Nanobody design against a Xanthomonadales glutathione S-transferase N-terminal domain-containing protein

Target sequence: MMFTLYFSPGSASWVVHWLLIDLELPHQLRRLDLSAGQQKSTEYLALNPQGVVPTMLVDGQPVWETAGLLLHLADLRPQAGLAPAVGSLQRARYYQWMTQIVSQHVV

Starting nanobody, numbered sequentially along the chain: EVQLVESGGGLVQPGGSLRLSCAASGFISSNRGAAWFRQAPGKEREGVSGISTRVGKTYYADSVKGRFTISSDNAKNTVYLQMNSLRPEDTAVYYCARFFLVLIPDGPPVLYLYWGKGTLVTVSS

A model of the two together, with the target as the first chain:
């Protein structure tokens, strides 16, 4: 499965790109120039109406929210050992820590 | 608690070189990667370079490719950014970001991102 990540260097979207690399998931990149306002273009708003990065195409469908993307990607490679069993205490703590990564980025 | 300390910034003439260091201390489980970011006055923070230490892949912004080199020294738990052929537009505060996989008792490893406080690089005559 090929992922397409719309991102900008220096934004929280970098974390999603790093995880794609770390999990060895095939992907393509689409860089946006935020200083030029590309995230507010008609074309990009059709993908992500919030007008921010990241957006990732999953089976051609746009999905956004950095923490959600990180959680999804970790589930695609269970052998990496990042995502505990659904419903466990360990899973609840995993949600806690993964969302903290996003919070530390946006602070 | 992990702490990051950047060093190596300073004033340099155009065409000069600097090497930035990002040393980590405290409890460290597994080093998964690092990145350098920079923020020039009046501009947004931008990514400069990154490395995945597990896969061994490096990444560079187009504006620095061929001039900057990211590397790591596992024995010193330090990541470097070698900056050559510096230009006035490289003037910025440079920030190190480190990705660690931290083991938690009775739980899975957790990926954690730490930021340094930044080090100023000024390129001017």
């Amino acid at each position: 499965m090929m992922f397409t990540l719309y991102f900008s260097p220096g934004s929280a979207s970098w974390v999603v790109h790093w995880l794609l690399i770390d999990l060895e998931l095939p992907h393509q990149l689409r860089r946006l120039d935020l200083s030029a306002g590309q995230q507010k273009s008609t074309e990009y708003l059709a993908l992500n109406p919030q007008g921010v990065v990241p957006t990732m195409l999953v089976d051609g469908q746009p999905v956004w929210e950095t923490a959600g993307l990180l959680l999804h990607l970790a589930d695609l490679r269970p052998q990496a050992g990042l995502a505990p069993a659904v419903g466990s205490l360990q899973r609840a703590r995993y949600y806690q820590w993964m969302t903290q990564i996003v919070s530390q980025h946006v602070v | 608690e992990v702490q990051l300390v950047e060093s190596g910034g300073g004033l340099v003439q155009p065409g000069g070189s600097l090497r930035l260091s990002c040393a980590a201390s405290g409890f460290i489980s597994s080093n998964r990667g690092a990145a350098w970011f920079r923020q020039a006055p009046g501009k947004e923070r931008e990514g400069v370079s990154g490395i995945s230490t597990r896969v061994g892949k490096t990444y560079y912004a187009d504006s620095v490719k061929g001039r900057f080199t990211i590397s790591s020294d596992n024995a010193k738990n330090t990541v470097y950014l070698q900056m050559n052929s510096l230009r006035p537009e490289d003037t910025a505060v440079y920030y190190c970001a480190r990705f660690f996989l931290v083991l938690i008792p009775d739980g899975p490893p957790v990926l954690y991102l730490y930021w340094g406080k930044g080090t100023l690089v000024t390129v001017s005559s």

Every structure and binding effect described here was predicted by computation, not measured.

Step 1. According to the model, G33N/I51L probably lowered affinity sharply. Binder G33 in CDR1 and I51 in CDR2 had only grazed target W18, and the variant could not be placed reliably. Those faint contacts did not explain the loss, and the starting design was kept.

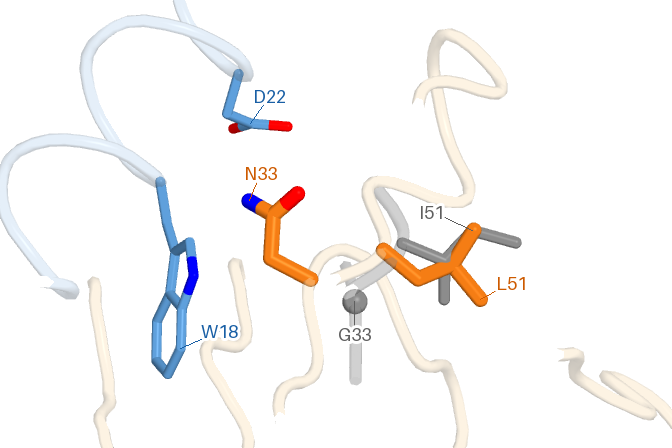
G33N/I51L near target W18 and D22, with old side chains in gray, new ones in orange and target residues in blue. In every panel, a dashed line is a polar contact in that particular model; the text counts only contacts that most of the models share.

Step 2. I51W/L111W yielded a binder predicted to grip less firmly than the starting design, and it was dropped. Binder L111 in CDR3 had rested against target W18, which I51 skimmed. No dependable pose emerged, so crowding by either tryptophan was only a possible cause.

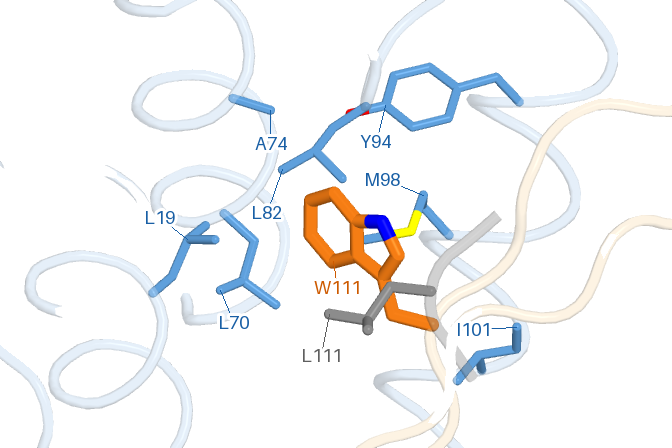
L111W among target L70, Y94, M98 and I101.

Step 3. With V55T/F99L, the target was expected to be held about equally tightly, so neither swap was kept. In CDR3, binder L99 retained the phenylalanine's contact with target W18 and added W14, suggesting that leucine could cover this hydrophobic surface. In CDR2, T55 settled against target D22 and E24, which valine had only brushed.

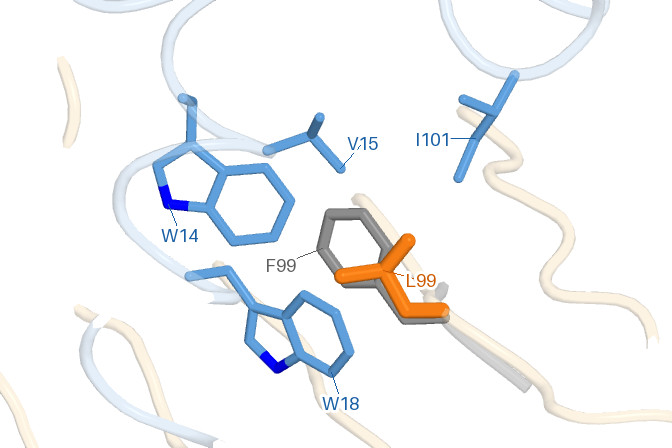
F99L beside target W14, V15, W18 and I101.

Step 4. F99G/L111V made the modelled complex far less stable and was discarded. Both binder residues had leaned on target W18, and the variant had no convincing pose. Removing one side chain and shortening the other probably left too little to cover the tryptophan.

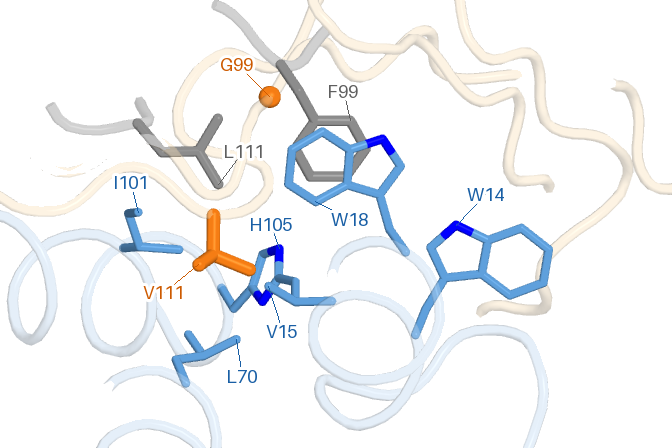
F99G/L111V laid onto the earlier design's pose, near target W14, V15, W18 and I101.

Step 5. For I51S/R54Y, predicted affinity was far down, and the starting design stayed. Binder R54 in CDR2 had formed salt bridges with target D22 and E24 and a hydrogen bond to the D22 backbone. The variant's placement was uncertain, but tyrosine could not supply that charge pairing, and serine at 51 may also have disturbed the binder's own packing.

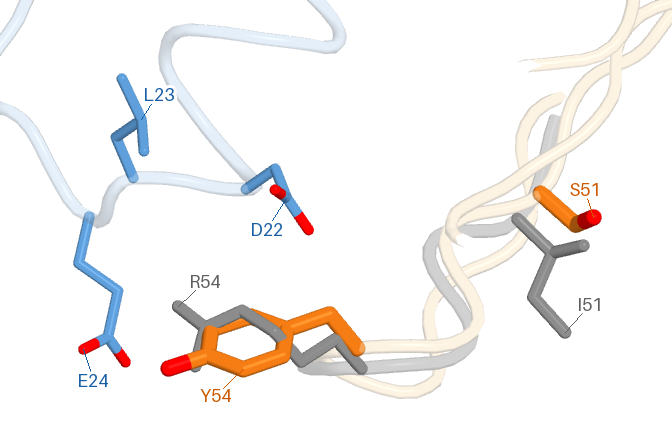
I51S/R54Y by target D22, L23 and E24.

Step 6. The model suggested that S52G/I104L left affinity about the same, and it was not adopted. Binder S52 in CDR2 had been marginal against target I21 and D22, and glycine only grazed I21. In CDR3, L104 lost the isoleucine's contact with target W97, and binder D106 lost its backbone hydrogen bond to target Q90. Neither contact seemed essential here.

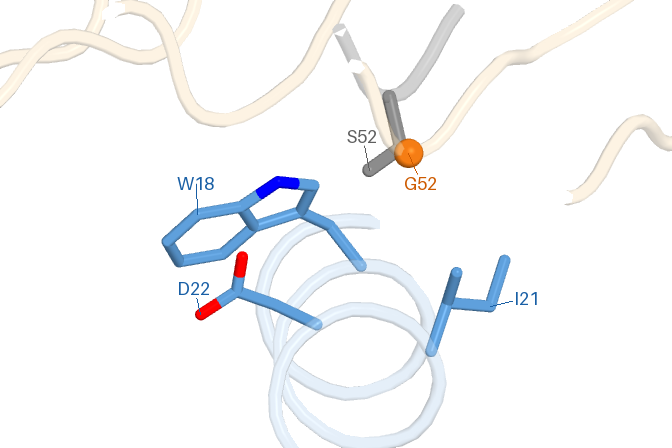
S52G near target W18, I21 and D22.

Step 7. V110P/Y112G gave a binder expected to grip about as firmly as the starting design, which was retained. Both CDR3 positions had lain against target W97. Proline preserved that contact, while glycine made no lasting one, and the bond to target Q90 disappeared. The tyrosine ring apparently contributed little overall.

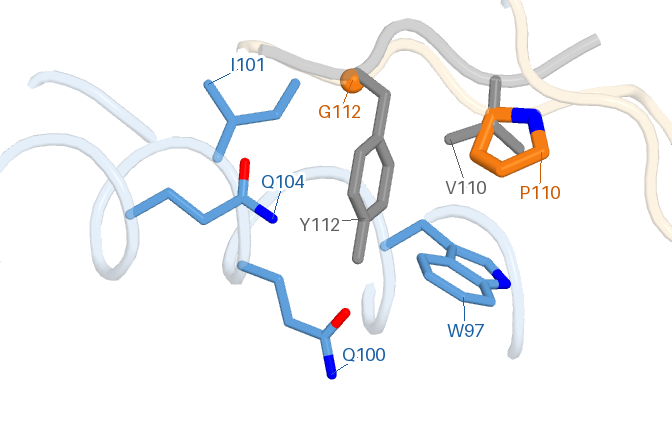
V110P/Y112G near target W97, Q100, I101 and Q104.

Step 8. Under R54N/L113Q, the predicted hold on the target was weaker, and the pair was set aside. Binder N54 scarcely reached target D22, giving up the arginine's salt bridges and hydrogen bond. In CDR3, Q113 lay against target I101, which leucine had only skimmed, and the bond to target Q90 was lost. The missing charge was a plausible cause, though the swaps were not separated.

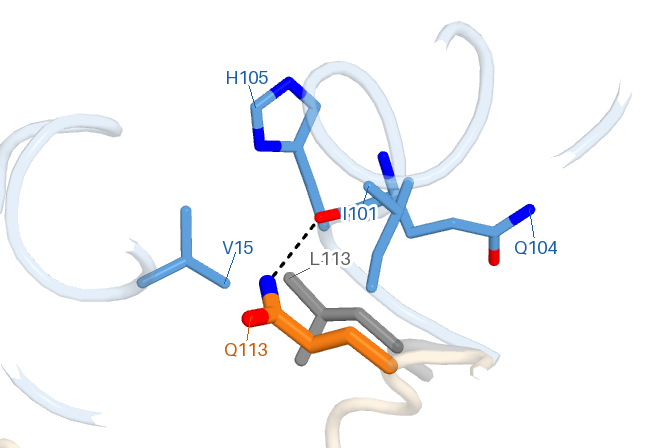
L113Q near target V15, I101, Q104 and H105.

Step 9. With Y59M/D106S, the computed complex was about as stable as before, and neither swap was carried forward. In CDR2, binder M59 fitted against target W14, H17 and I21, where tyrosine had only grazed W14 and R31. In CDR3, S106 lost the bond to target Q90, and binder L111 came away from target W18. Gains and losses may have cancelled.

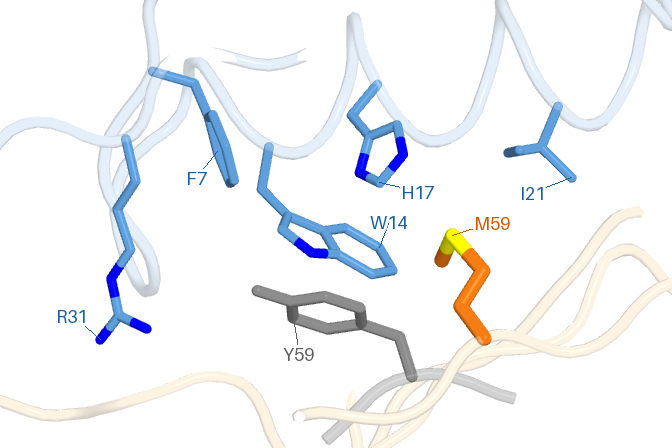
Y59M beside target W14, H17, I21 and R31.

Step 10. For S52H/V110W, predicted affinity was roughly flat, so the starting design stood. Unlike the serine, binder H52 pressed against target W18, I21 and D22 and hydrogen-bonded to D22. The pose shifted, binder position 110 traded target W97 for P84, and the bond to target Q90 went. The added contacts brought no net benefit.

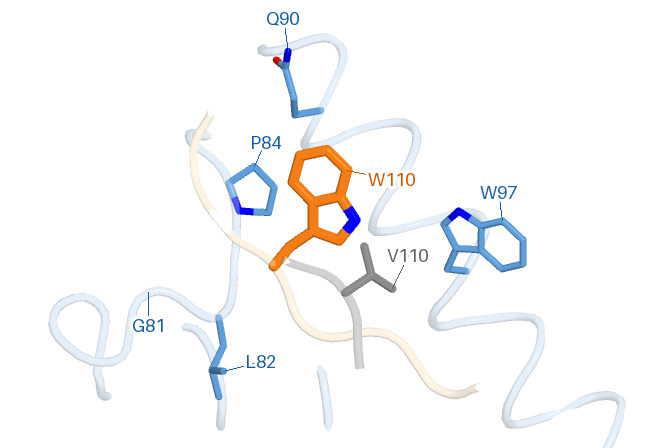
V110W near target L82, P84, Q90 and W97.

Step 11. In the model, R32L/Y112L probably raised affinity greatly, and the variant became the best design so far. In CDR1, binder R32 had lain on target W18 and formed a salt bridge with D22, whereas leucine simply rested on D22. Binder L112 kept the contact with target W97. Elsewhere, binder A35 reached target W18, S52 reached I21 and F99 reached L70, although R54 lost its salt bridge to target E24 and its bond to the D22 backbone. The smaller side chains may have let the hydrophobic surfaces seat more closely, but neither swap could be credited alone.

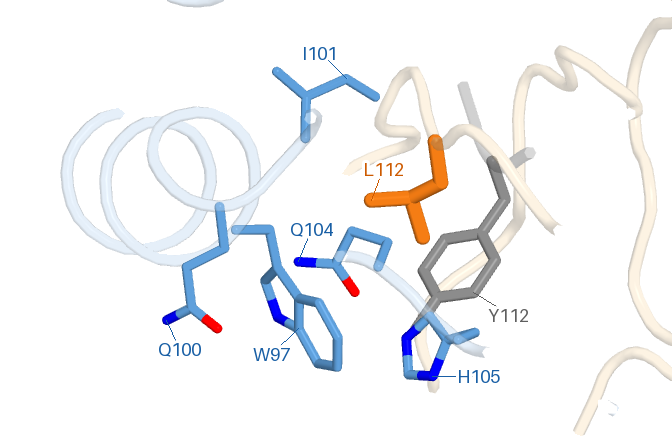
Y112L near target W97, Q100, I101 and Q104.

Step 12. F99I/L113I produced a binder predicted to grip less firmly than the best design so far, and it was dropped. Binder F99 had spanned target V15, W18, L70 and I101, while isoleucine met only W14 and W18. Binder I113 kept target V15, lost A12 and gained a backbone hydrogen bond to H105. Shape seemed to matter as well as hydrophobicity.

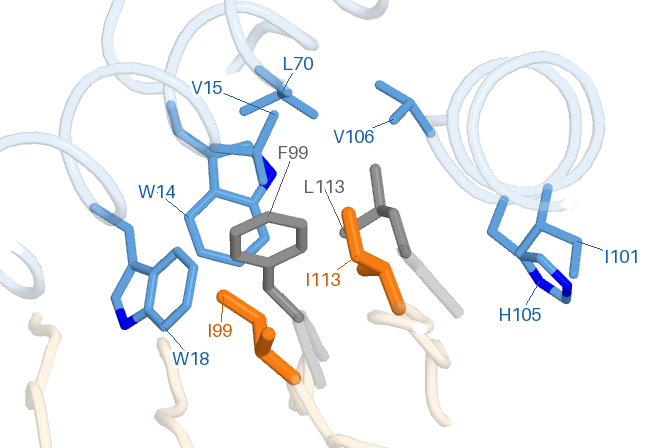
F99I/L113I among target W14, V15, W18, L70 and H105.

Step 13. With F99H/L112Q, the target was expected to be held far more weakly, and the swaps were discarded. No trustworthy pose was found. Polar groups had replaced binder F99, in the pocket around target W18, and L112, against target W97. Burying them without hydrogen-bond partners would probably have been costly.

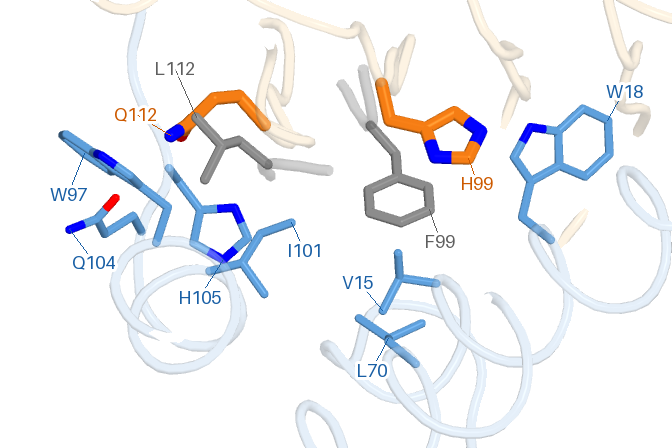
F99H/L112Q near target V15, W18, L70, W97 and I101.

Step 14. I51L/R54K left the modelled complex about as stable as the best design so far, and it was not taken up. Binder L51 grazed target W18 as isoleucine had. K54 stayed against target D22, exchanging the salt bridge for a hydrogen bond to its backbone. Tolerance of I51L here pointed to G33N as the likelier problem in step 1, although the background differed.

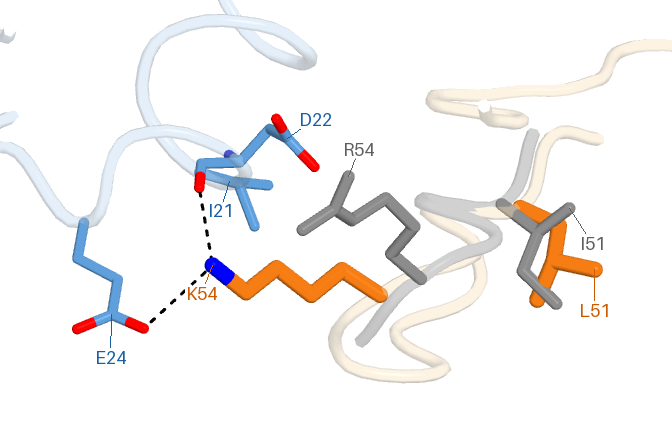
I51L/R54K by target I21, D22 and E24.

Step 15. For F99M/I104G, predicted affinity fell steeply, and neither swap was kept. The variant had no reliable pose. Methionine may have filled the pocket of target V15, W18, L70 and I101 poorly, while glycine removed the side chain that met target W97 and could have loosened CDR3.

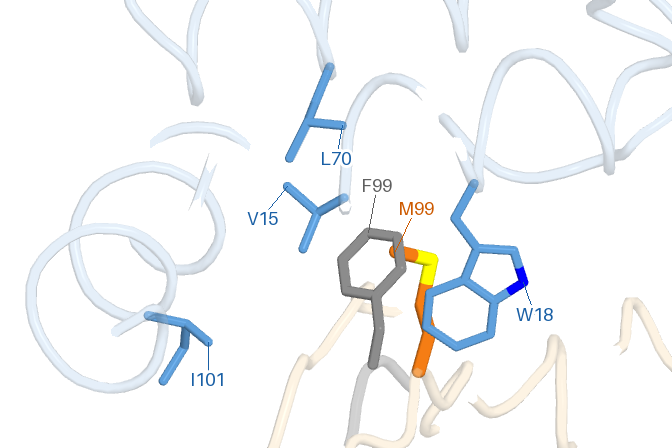
F99M among target V15, W18, L70 and I101.

Step 16. By the model's estimate, I51E/I104V probably lowered affinity, and it was set aside. Binder V104 still met target W97, and E51 gained a backbone hydrogen bond to target W18. However, binder S52 lost target I21 and F99 lost target I101. A charge at the normally inward-facing position 51 may have unsettled the binding face.

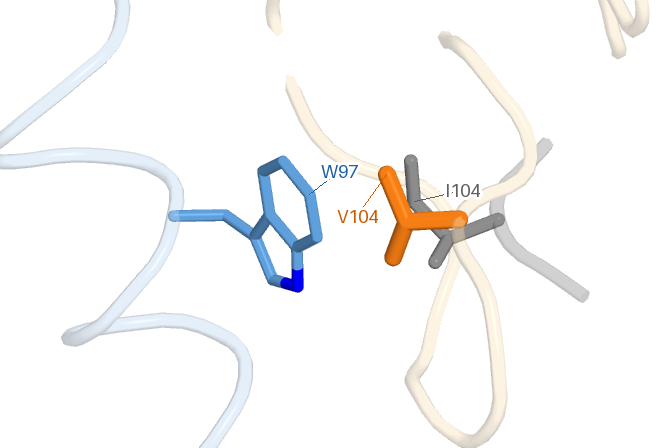
I104V against target W97.

Step 17. R54F/I104Q yielded a binder expected to grip far less firmly than the best design so far, and it was dropped. The model could not settle on a pose. Phenylalanine could not form the arginine's salt bridge with target D22, and glutamine replaced a hydrophobic contact with target W97. Either mismatch could have been responsible.

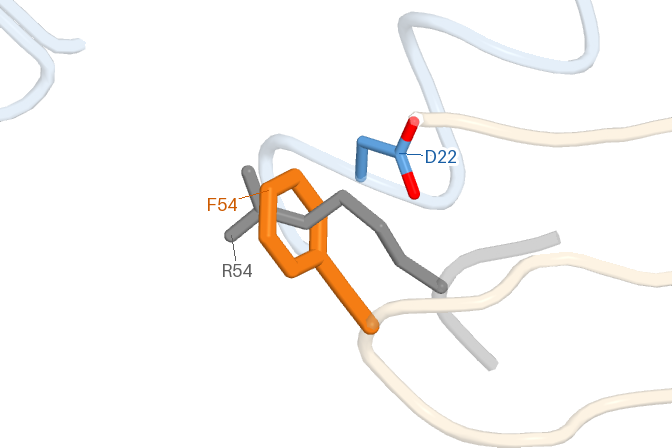
R54F beside target D22.

Step 18. With V55T/K57R, the predicted hold was tighter, and this became the best design so far. In CDR2, binder K57 had only brushed target I21. Arginine lay along I21 and E24, formed a salt bridge with E24 and hydrogen-bonded to the D22 backbone. Binder T55 gave up the valine's contact with target I21 and only grazed D22. The pose shifted, bringing binder L32 onto target W18 and framework L4 onto target V106. The arginine's reach plausibly suited this acidic patch, though it was never tried alone.

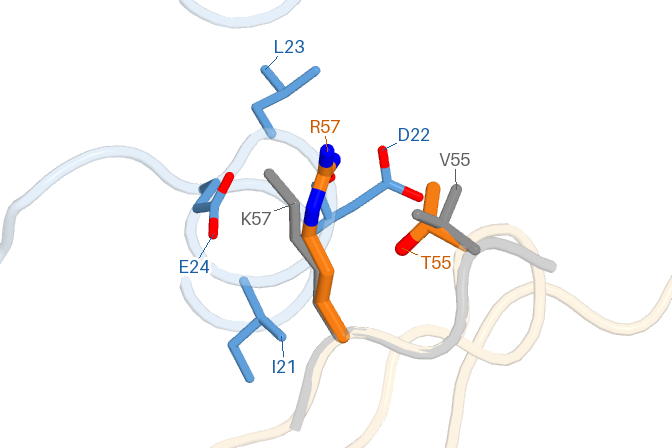
V55T/K57R near target I21, D22 and E24, with the old binder laid onto the new pose.

Step 19. S52Y/L113P made the computed complex far less stable and was discarded. Binder L113 had nestled against target A12, W14, V15 and S103, with backbone hydrogen bonds to V102 and Q104. In a different pose, proline met only target M98, while Y52 spread over target W18, I21 and D22 without the serine's hydrogen bond. Proline has no backbone NH, so it probably broke the strand pairing, though the tyrosine's bulk may have contributed.

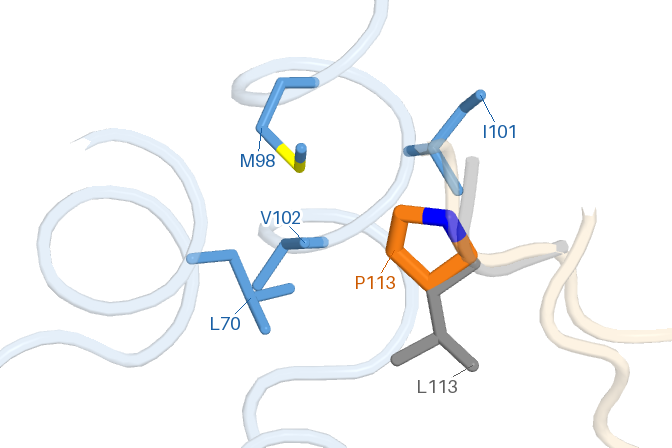
L113P near target L70, M98, I101 and V102, with the old binder laid onto the new pose.

The best design overall came from step 18 and carried R32L/V55T/K57R/Y112L. It was predicted to bind far better than the start, with a confidently modelled interface.

Final sequence: EVQLVESGGGLVQPGGSLRLSCAASGFISSNLGAAWFRQAPGKEREGVSGISTRTGRTYYADSVKGRFTISSDNAKNTVYLQMNSLRPEDTAVYYCARFFLVLIPDGPPVLLLYWGKGTLVTVSS

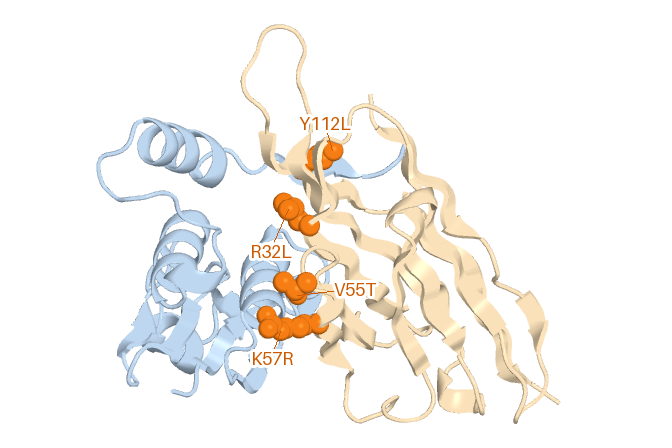
The final complex, with the target in pale blue, the binder in pale orange and side chains that differ from the start as orange spheres.

The predictions favored hydrophobic cover for target W14, V15 and W18, supplied by binder L32, A35, F37, F99 and L113. Phenylalanine was the safest choice at 99. Leucine was tolerated in the starting background, while glycine, isoleucine, histidine and methionine all appeared in poorer variants, each alongside another swap.

At target D22 and E24, they favored long, positively charged side chains: arginine at binder 57 and arginine or lysine at 54, with S52 adding a hydrogen bond to D22. Every variant with a neutral residue at 54 fared worse. Charge was not needed throughout, since the design improved when leucine replaced binder R32.

Along target V102 to V106, the favored design paired backbones through binder L111, L113 and framework W115, with leucine at 112 lying on target V102 and Q104. The predictions argued against proline at binder 113 and, more tentatively, against glycine, valine or glutamine at 104 and polar or bulky residues at 51. Because the swaps always came in pairs, these preferences remained inferences.